A helical minibinder against a Clostridium CCA-adding enzyme

The starting design is an 80-residue minibinder that lays two helices across a mostly helical face of the CCA-adding enzyme from Clostridium. All structures and outcomes described here come from computational prediction, and none has been measured.

Target sequence, possibly a single domain of the enzyme: MNFDHQKRITLLSDIKFILGKLDSRNQQPLIDTLIECAEILENSSKELEPSINTIISKIEKCILENEIKNAPNEISDLIKSCTAFLPN

Starting binder sequence: PSEREREKRAAIEFLRSEFAYRISELKKSVEAGEVTAEEAKEYAEYLYDKQERKALGVAPAEDPLVRSLLPFMTALVAAV

The two are predicted to dock like this:
């Protein structure tokens, strides 16, 4: 059974929800990263698992490089969903 | 006060619209034979739990917007 389409839509919805809550005045790097992540998920020619791994890496890199100390809880929830959707 | 209330309403309306969309897509996958009805029901319950947590992060359980959203989502899950 293949839930890849459903998982892709779920992650896109989660990202859009977070984007609606972020403030461009002081969270722009995270906004830019999430927009890139959404574009990756919208590219239906790529498999879900590589897309998820790229998204996790981009978010973690963004947090580290910008020294984000208190990422919103919604980001942690997004990473949990991403991890849960990976095989094994 | 009105800006915070508008943001709350917009967030809850987003959650409502997105849940309806995701349930509709899930039902299409069942109709197409891509997933079983039993698997879809389990996934719909997972989606309900996610949306409920997001809604409670936006407003308390007694807020009229949240009290309206939860039965709406319950009905959609039941229809899967």
């Amino acid at each position: 059974m293949n839930f890849d389409h459903q998982k892709r839509i779920t992650l896109l919805s989660d990202i859009k929800f977070i984007l609606g809550k972020l403030d461009s005045r002081n969270q722009q790097p995270l906004i830019d990263t999430l927009i890139e992540c959404a574009e990756i998920l919208e590219n239906s020619s790529k498999e879900l698992e590589p897309s998820i791994n790229t998204i996790i890496s981009k978010i973690e890199k963004c947090i580290l490089e910008n020294e984000i100390k208190n990422a919103p809880n919604e980001i942690s929830d997004l990473i949990k969903s991403c991890t849960a959707f990976l095989p094994n | 006060p009105s800006e915070r209330e508008r943001e709350k309403r917009a967030a809850i309306e987003f959650l409502r619209s997105e849940f309806a969309y995701r349930i509709s897509e899930l039902k299409k996958s069942v109709e197409a034979g891509e997933v079983t009805a039993e698997e879809a029901k389990e996934y719909a319950e997972y989606l309900y739990d996610k949306q409920e947590r997001k809604a409670l992060g936006v407003a308390p359980a007694e807020d009229p917007l949240v009290r309206s959203l939860l039965p709406f989502m319950t009905a959609l899950v039941a229809a899967v």

The binder's first helix follows the target's N-terminal helix. Binder Phe14 and Leu15 meet target Phe17, binder Tyr21 and Arg22 rest on target Ile9, and binder Glu18, Glu25 and Ser29 hydrogen bond to target Ser13, His5 and Gln6, respectively. From the loop and second helix, binder Val35, Glu39 and Tyr43 gather around target Phe3. Further along, binder Lys50 and Lys54 form salt bridges with target Asp14. This design is the initial baseline.

The variant p.Glu25Thr/p.Val58Ser leaves predicted binding about the same. Binder Glu25 hydrogen bonds to target His5 and Gln6 and lies against Ile9, whereas the shorter threonine only grazes Gln6 and Ile9. Binder Ser58 similarly gives up most of the valine's contact with target Phe17. Binder Arg22 gains a hydrogen bond to target Thr10, which may offset these losses and some lost packing elsewhere. Neither replacement is kept.

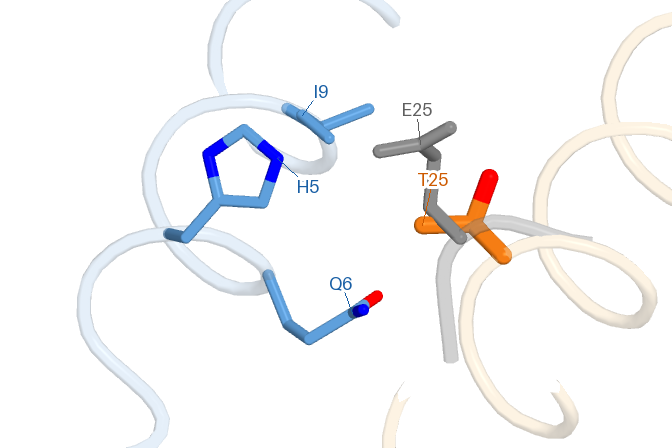
Binder p.Glu25Thr beside target His5, Gln6 and Ile9, with the old side chain gray, the new one orange and target residues blue. These views use one predicted model apiece and draw its polar contacts as dashes; the text counts only contacts that most of the models share.

With p.Ala32Ser/p.Tyr43Leu, predicted binding is greatly reduced. Binder Ala32 has no persistent contact with the target, but Tyr43 sits against target Phe3 and Gln6 and hydrogen bonds to Thr10. Leucine has neither the flat ring nor the hydroxyl, making it the likelier cause. The variant cannot be placed reliably on the target, so its new contacts are unknown, and the baseline stands.

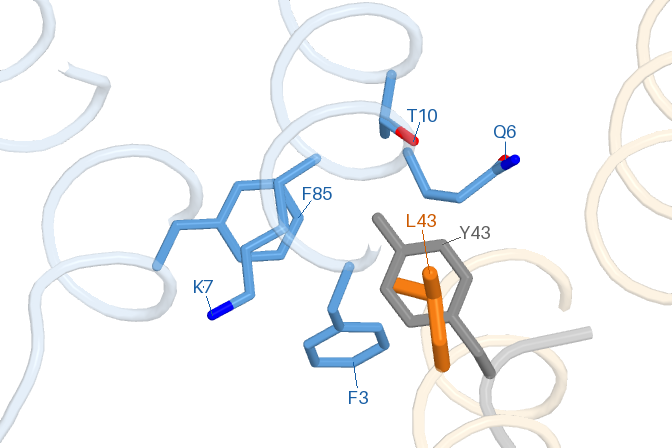
Binder p.Tyr43Leu with target Phe3, Gln6, Lys7, Thr10 and Phe85.

The pair p.Tyr21Asp/p.Gly33Leu is expected to reduce affinity sharply, and it yields no trustworthy bound structure. Binder Tyr21 covers target Ile9, a hydrocarbon surface poorly suited to a short, charged aspartate. Binder Gly33 only brushes target Met1, but a loop glycine can adopt backbone angles that leucine finds costly. Either replacement could be responsible, and both are dropped.

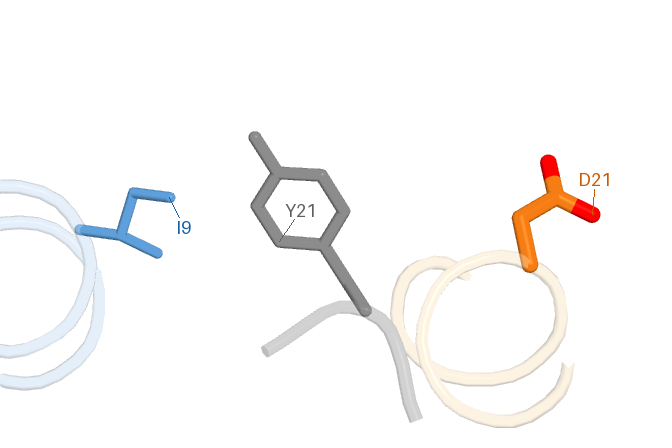
Binder p.Tyr21Asp near target Ile9, with the variant superimposed on the earlier design's pose.

For p.Glu18Gln/p.Tyr21Ser, predicted binding is again much reduced. Glutamine could in principle preserve the hydrogen bond from binder Glu18 to target Ser13, while serine is too small to cover target Ile9 as the tyrosine does. That casts suspicion on the loss of the ring, although the variant's docking is too uncertain to check. The baseline is unchanged.

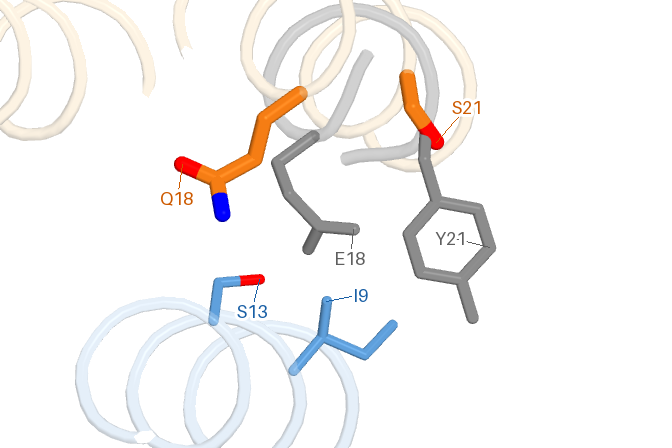
Binder p.Glu18Gln/p.Tyr21Ser with target Ile9 and Ser13.

The variant p.Val30Lys/p.Lys54Tyr is expected to enhance affinity. Binder position 30 makes no lasting target contact with either side chain. At position 54, the lysine pairs with target Asp14 and touches Phe17, while the tyrosine lies against both and reaches target Glu74 and Asp77. Binder Arg22 now forms a salt bridge to Asp14, replacing the one lost. A more hydrophobic neighbor for target Phe17 is a plausible source of the gain, though the two replacements are not separated. Both enter the baseline.

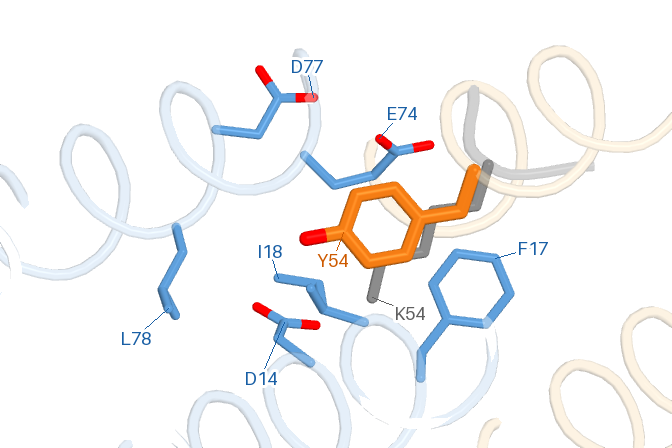
Binder p.Lys54Tyr among target Asp14, Phe17, Ile18, Glu74, Asp77 and Leu78.

On that background, p.Leu15Tyr/p.Tyr43Asp greatly reduces predicted binding. In the baseline, binder Leu15 touches target Phe17, and binder Tyr43 fits among target Phe3, Gln6 and Phe85, hydrogen bonding to Thr10 and the Gln6 backbone. Aspartate would put a charge in this partly aromatic site while leaving it underfilled. No dependable complex emerges, and the larger residue at binder position 15 may share the blame. The variant is set aside.

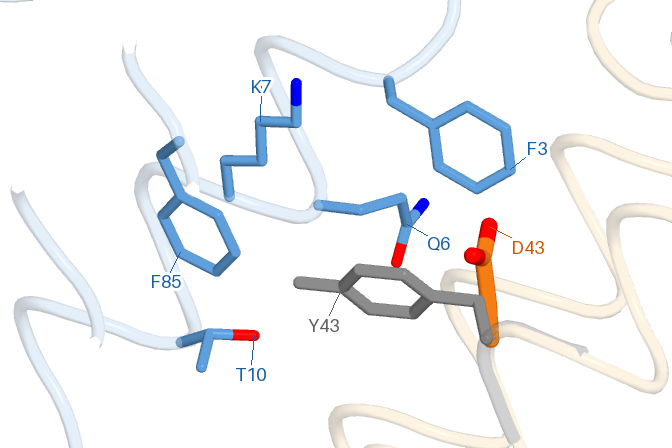
Binder p.Tyr43Asp, overlaid on the earlier design's pose, with target Phe3, Gln6, Lys7, Thr10 and Phe85.

With p.Ala10Asn/p.Ser29Thr, predicted binding is improved. Binder position 10 has no regular contact with the target before or after, and Thr29 hydrogen bonds to target Gln6 just as the serine does. Threonine keeps the hydroxyl and adds a methyl group, but the contacts do not explain the gain or assign it to either replacement. Both are carried forward.

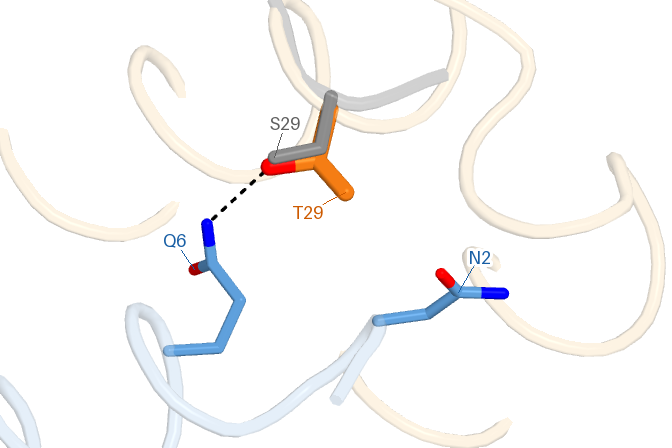
Binder p.Ser29Thr beside target Asn2 and Gln6.

The single replacement p.Arg22Leu is expected to enhance affinity. Binder Arg22 stretches across target Ile9, Thr10 and Ser13 to its salt bridge with Asp14, whereas leucine touches only Ile9. Elsewhere, binder Thr29 settles against target Gln6, and binder Lys50 loses its hydrogen bond to target Ser81. A compact, helix-friendly side chain may cover Ile9 without the cost of ordering and partly desolvating an arginine, so a shorter list of contacts need not be a disadvantage. Leu22 joins the baseline.

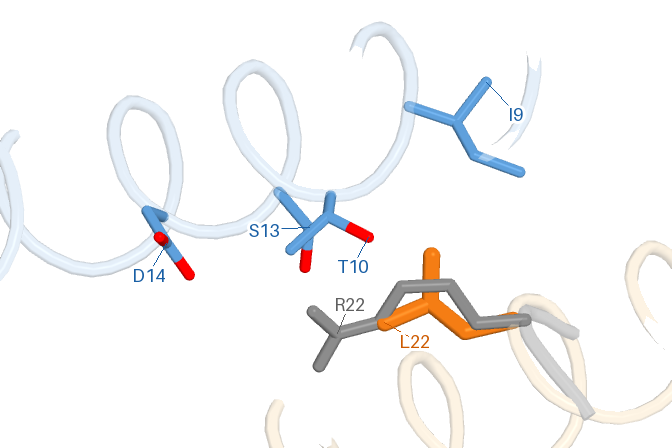
Binder p.Arg22Leu with target Ile9, Thr10, Ser13 and Asp14.

For p.Phe14Glu/p.Glu34Thr, predicted binding is strongly reduced. Binder Phe14 lies over target Lys16 and Phe17, and the glutamate that replaces it finds no stable partner. Binder position 34 only skims the target's N-terminus in either form, while binder Tyr43 loses touch with target Phe85. Removing hydrophobic cover from Phe17 and the aliphatic part of Lys16 seems the most likely explanation. Neither replacement is retained.

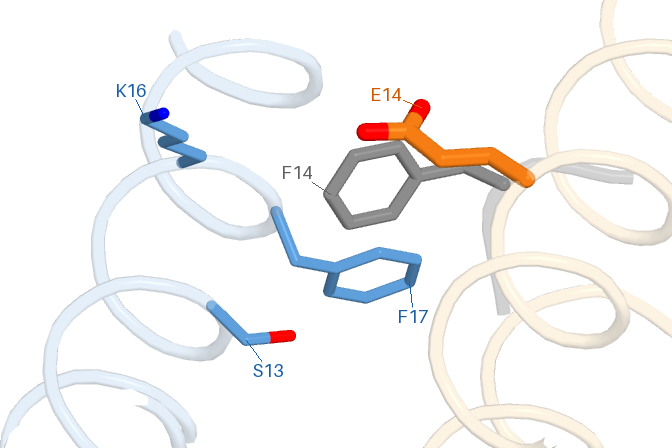
Binder p.Phe14Glu with target Ser13, Lys16 and Phe17.

The combination p.Tyr21Trp/p.Tyr43Ser is expected to reduce affinity by a large margin. Serine keeps a hydroxyl at binder position 43, but it lacks the tyrosine's reach toward target Thr10 and offers no ring to Phe3 and Phe85. Tryptophan at binder position 21 remains aromatic, though it may be too bulky over target Ile9. With the binding geometry unresolved, both explanations remain open, and the baseline holds.

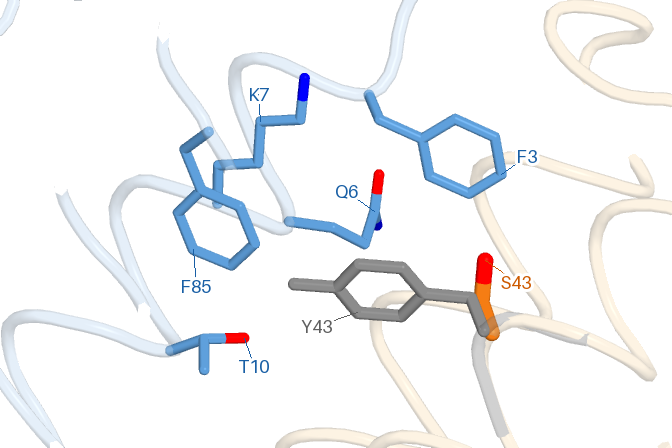
Binder p.Tyr43Ser, placed on the earlier design's pose, with target Phe3, Gln6, Lys7, Thr10 and Phe85.

With p.Glu18Tyr/p.Leu22Ile, predicted binding is reduced. Binder Tyr18 rests on target Thr10 and Ser13 but does not reproduce the glutamate's hydrogen bond to Ser13. Binder Ile22 keeps target Ile9 and adds Thr10, which in turn loses its contact with binder Leu47. The new packing may be a poor trade for the hydrogen bond, or the beta-branched isoleucine may suit the helix less well. The pair is not kept.

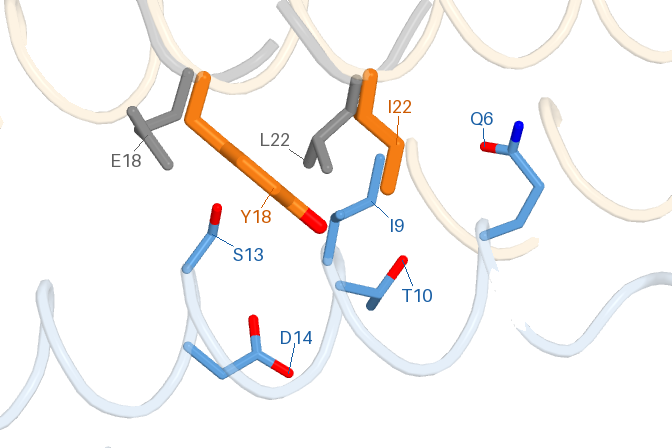
Binder p.Glu18Tyr/p.Leu22Ile with target Gln6, Ile9, Thr10, Ser13 and Asp14.

On its own, p.Tyr54Leu leaves predicted binding essentially unchanged. Leucine retains the contact with target Phe17 and gives up those with Asp14, Glu74 and Asp77, while binder Arg53 comes to lie against Asp77. This suggests that hydrophobic contact with Phe17 is the useful feature here and that the tyrosine's longer reach is dispensable. The baseline keeps Tyr54.

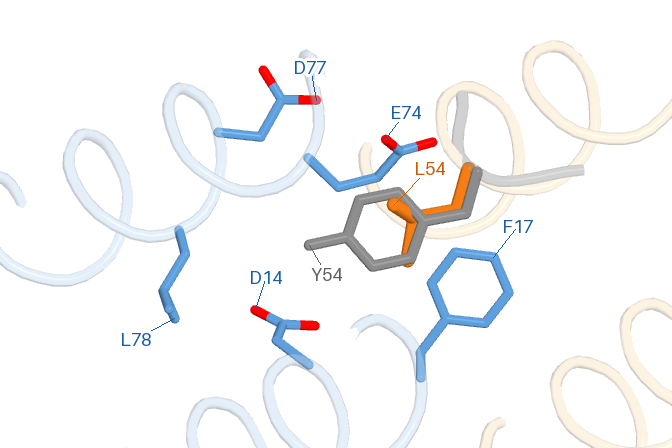
Binder p.Tyr54Leu with target Asp14, Phe17, Glu74, Asp77 and Leu78.

The variant p.Leu15Tyr/p.Glu39Phe is expected to reduce affinity substantially. Binder Tyr15 still touches target Phe17, and binder Phe39 still touches target Phe3, but the glutamate's hydrogen bond to the backbone of target Met1 is gone. Binder Thr29 also lets go of target Gln6, and binder Tyr43 loses its hydrogen bond to the Gln6 backbone. The polar network around the target's N-terminus appears to loosen, although a cost from Tyr15 cannot be excluded. Both replacements are discarded.

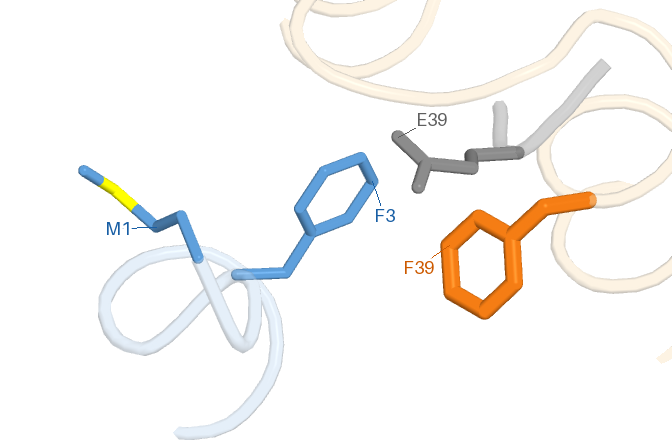
Binder p.Glu39Phe beside target Met1 and Phe3.

For p.Leu22Ile/p.Leu26Phe, predicted binding is reduced. Binder Ile22 again reaches target Thr10 as well as Ile9, and binder Phe26 adds target Phe3 to the leucine's contact with Gln6. However, binder Thr29 no longer nestles against Gln6, perhaps because the ring crowds it. Isoleucine has now appeared in two unfavorable pairs, which is suggestive without isolating its effect. Both leucines stay.

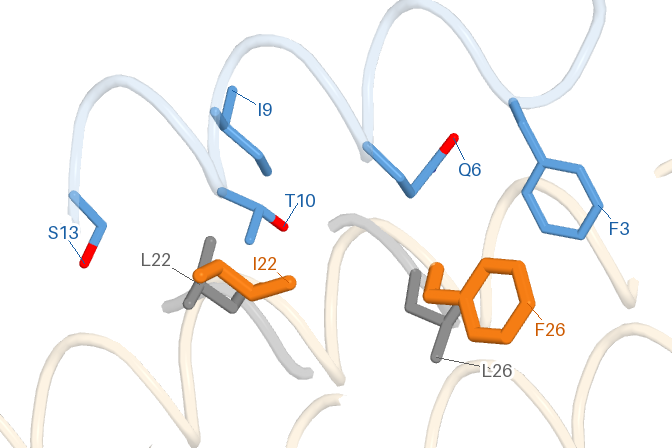
Binder p.Leu22Ile/p.Leu26Phe with target Phe3, Gln6, Ile9, Thr10 and Ser13.

Introducing p.Glu25Ala/p.Ala40Pro greatly reduces predicted binding and leaves no credible docked arrangement. Alanine cannot make the side-chain hydrogen bond from binder Glu25 to target His5, but that loss is tolerated in the earlier threonine variant. Binder Ala40 makes only glancing contact with target Phe3, yet it lies in the second helix close to Glu39 and Tyr43. A proline there probably distorts the backbone that presents them. The baseline is retained.

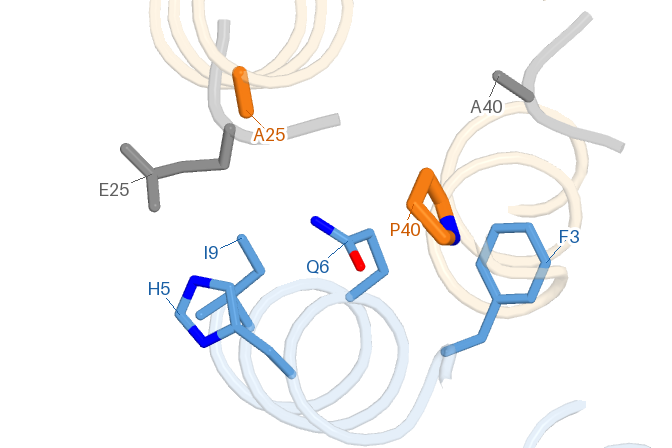
Binder p.Glu25Ala/p.Ala40Pro, superimposed on the earlier design's pose, with target Phe3, His5, Gln6 and Ile9.

The single replacement p.Val35His is expected to reduce affinity severely. Binder Val35 sits in the loop between the helices, directly against target Phe3. With histidine, the binder has no well-defined position on the target. The effect belongs to this residue alone, and a reasonable inference is that the larger, more polar imidazole does not fit a snug nonpolar site. Valine stays.

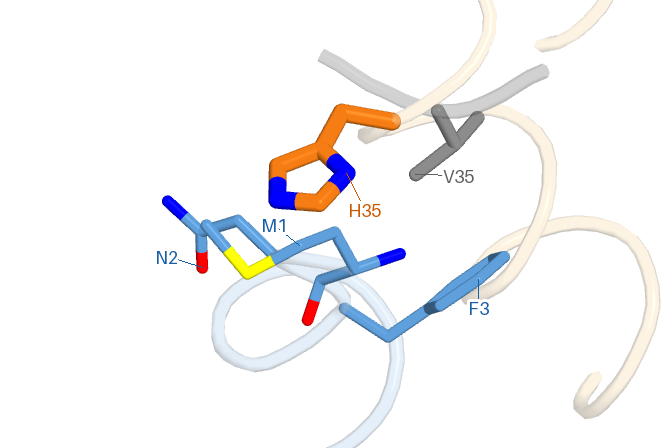
Binder p.Val35His, overlaid on the earlier design's pose, with target Met1, Asn2 and Phe3.

With p.Tyr46Phe/p.Tyr54Leu, predicted binding is about the same. Binder Phe46 keeps the ring against target Phe85 but loses the hydrogen bond to Ser81, and binder Leu54 again retains only the contact with target Phe17. Neither tyrosine hydroxyl seems essential, but their removal brings no clear gain, so the baseline is unchanged.

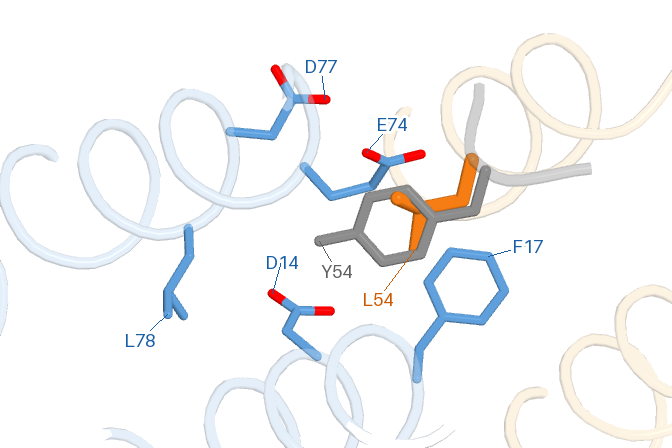
Binder p.Tyr54Leu among target Asp14, Phe17, Glu74, Asp77 and Leu78.

The best design overall carries p.Ala10Asn/p.Arg22Leu/p.Ser29Thr/p.Val30Lys/p.Lys54Tyr. Its predicted binding is much improved over the start, and its interface is modelled with confidence.

Final binder sequence: PSEREREKRNAIEFLRSEFAYLISELKKTKEAGEVTAEEAKEYAEYLYDKQERYALGVAPAEDPLVRSLLPFMTALVAAV

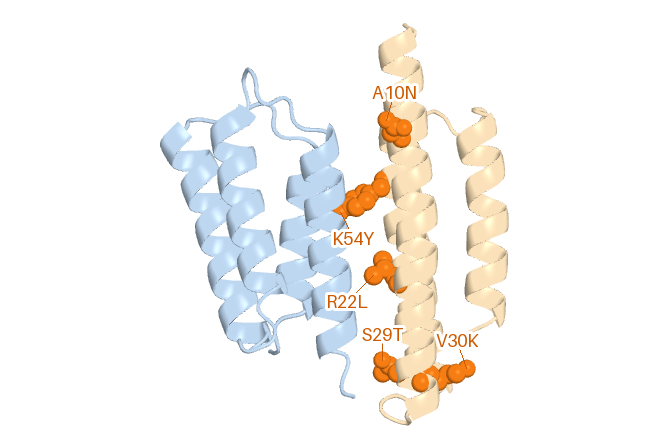
The whole final complex, with the target pale blue, the binder pale orange and the side chains that differ from the start as orange spheres.

The predictions favor a binder that gives nonpolar cover to target Phe3, Ile9 and Phe17. At Phe3, that means a small hydrophobic residue such as binder Val35, together with binder Tyr43, which also meets target Phe85 and hydrogen bonds to Thr10 and Gln6. Over Ile9, binder Tyr21 and Leu22 are favored, with leucine preferred to a salt-bridging arginine. Around Phe17, the preference is for binder Phe14 and Leu15, with either tyrosine or leucine at position 54. The evidence for binder positions 22, 35 and 54 includes single replacements, while the rest comes from pairs.

Between these patches, the favored design keeps short-range polar partners: binder Glu39 for the target Met1 backbone, Thr29 for target Gln6, Glu18 for target Ser13, and Lys50 and Arg53 for target Asp14 and Asp77. Binder positions 25 and 58 and the hydroxyl of Tyr46 appear more forgiving. The predictions argue against removing the rings at binder positions 14, 21 and 43, adding bulk at 15, 18, 26, 35 or 39, and putting proline in the second helix. They favor side chains that suit the local surface over ones that simply touch more of it.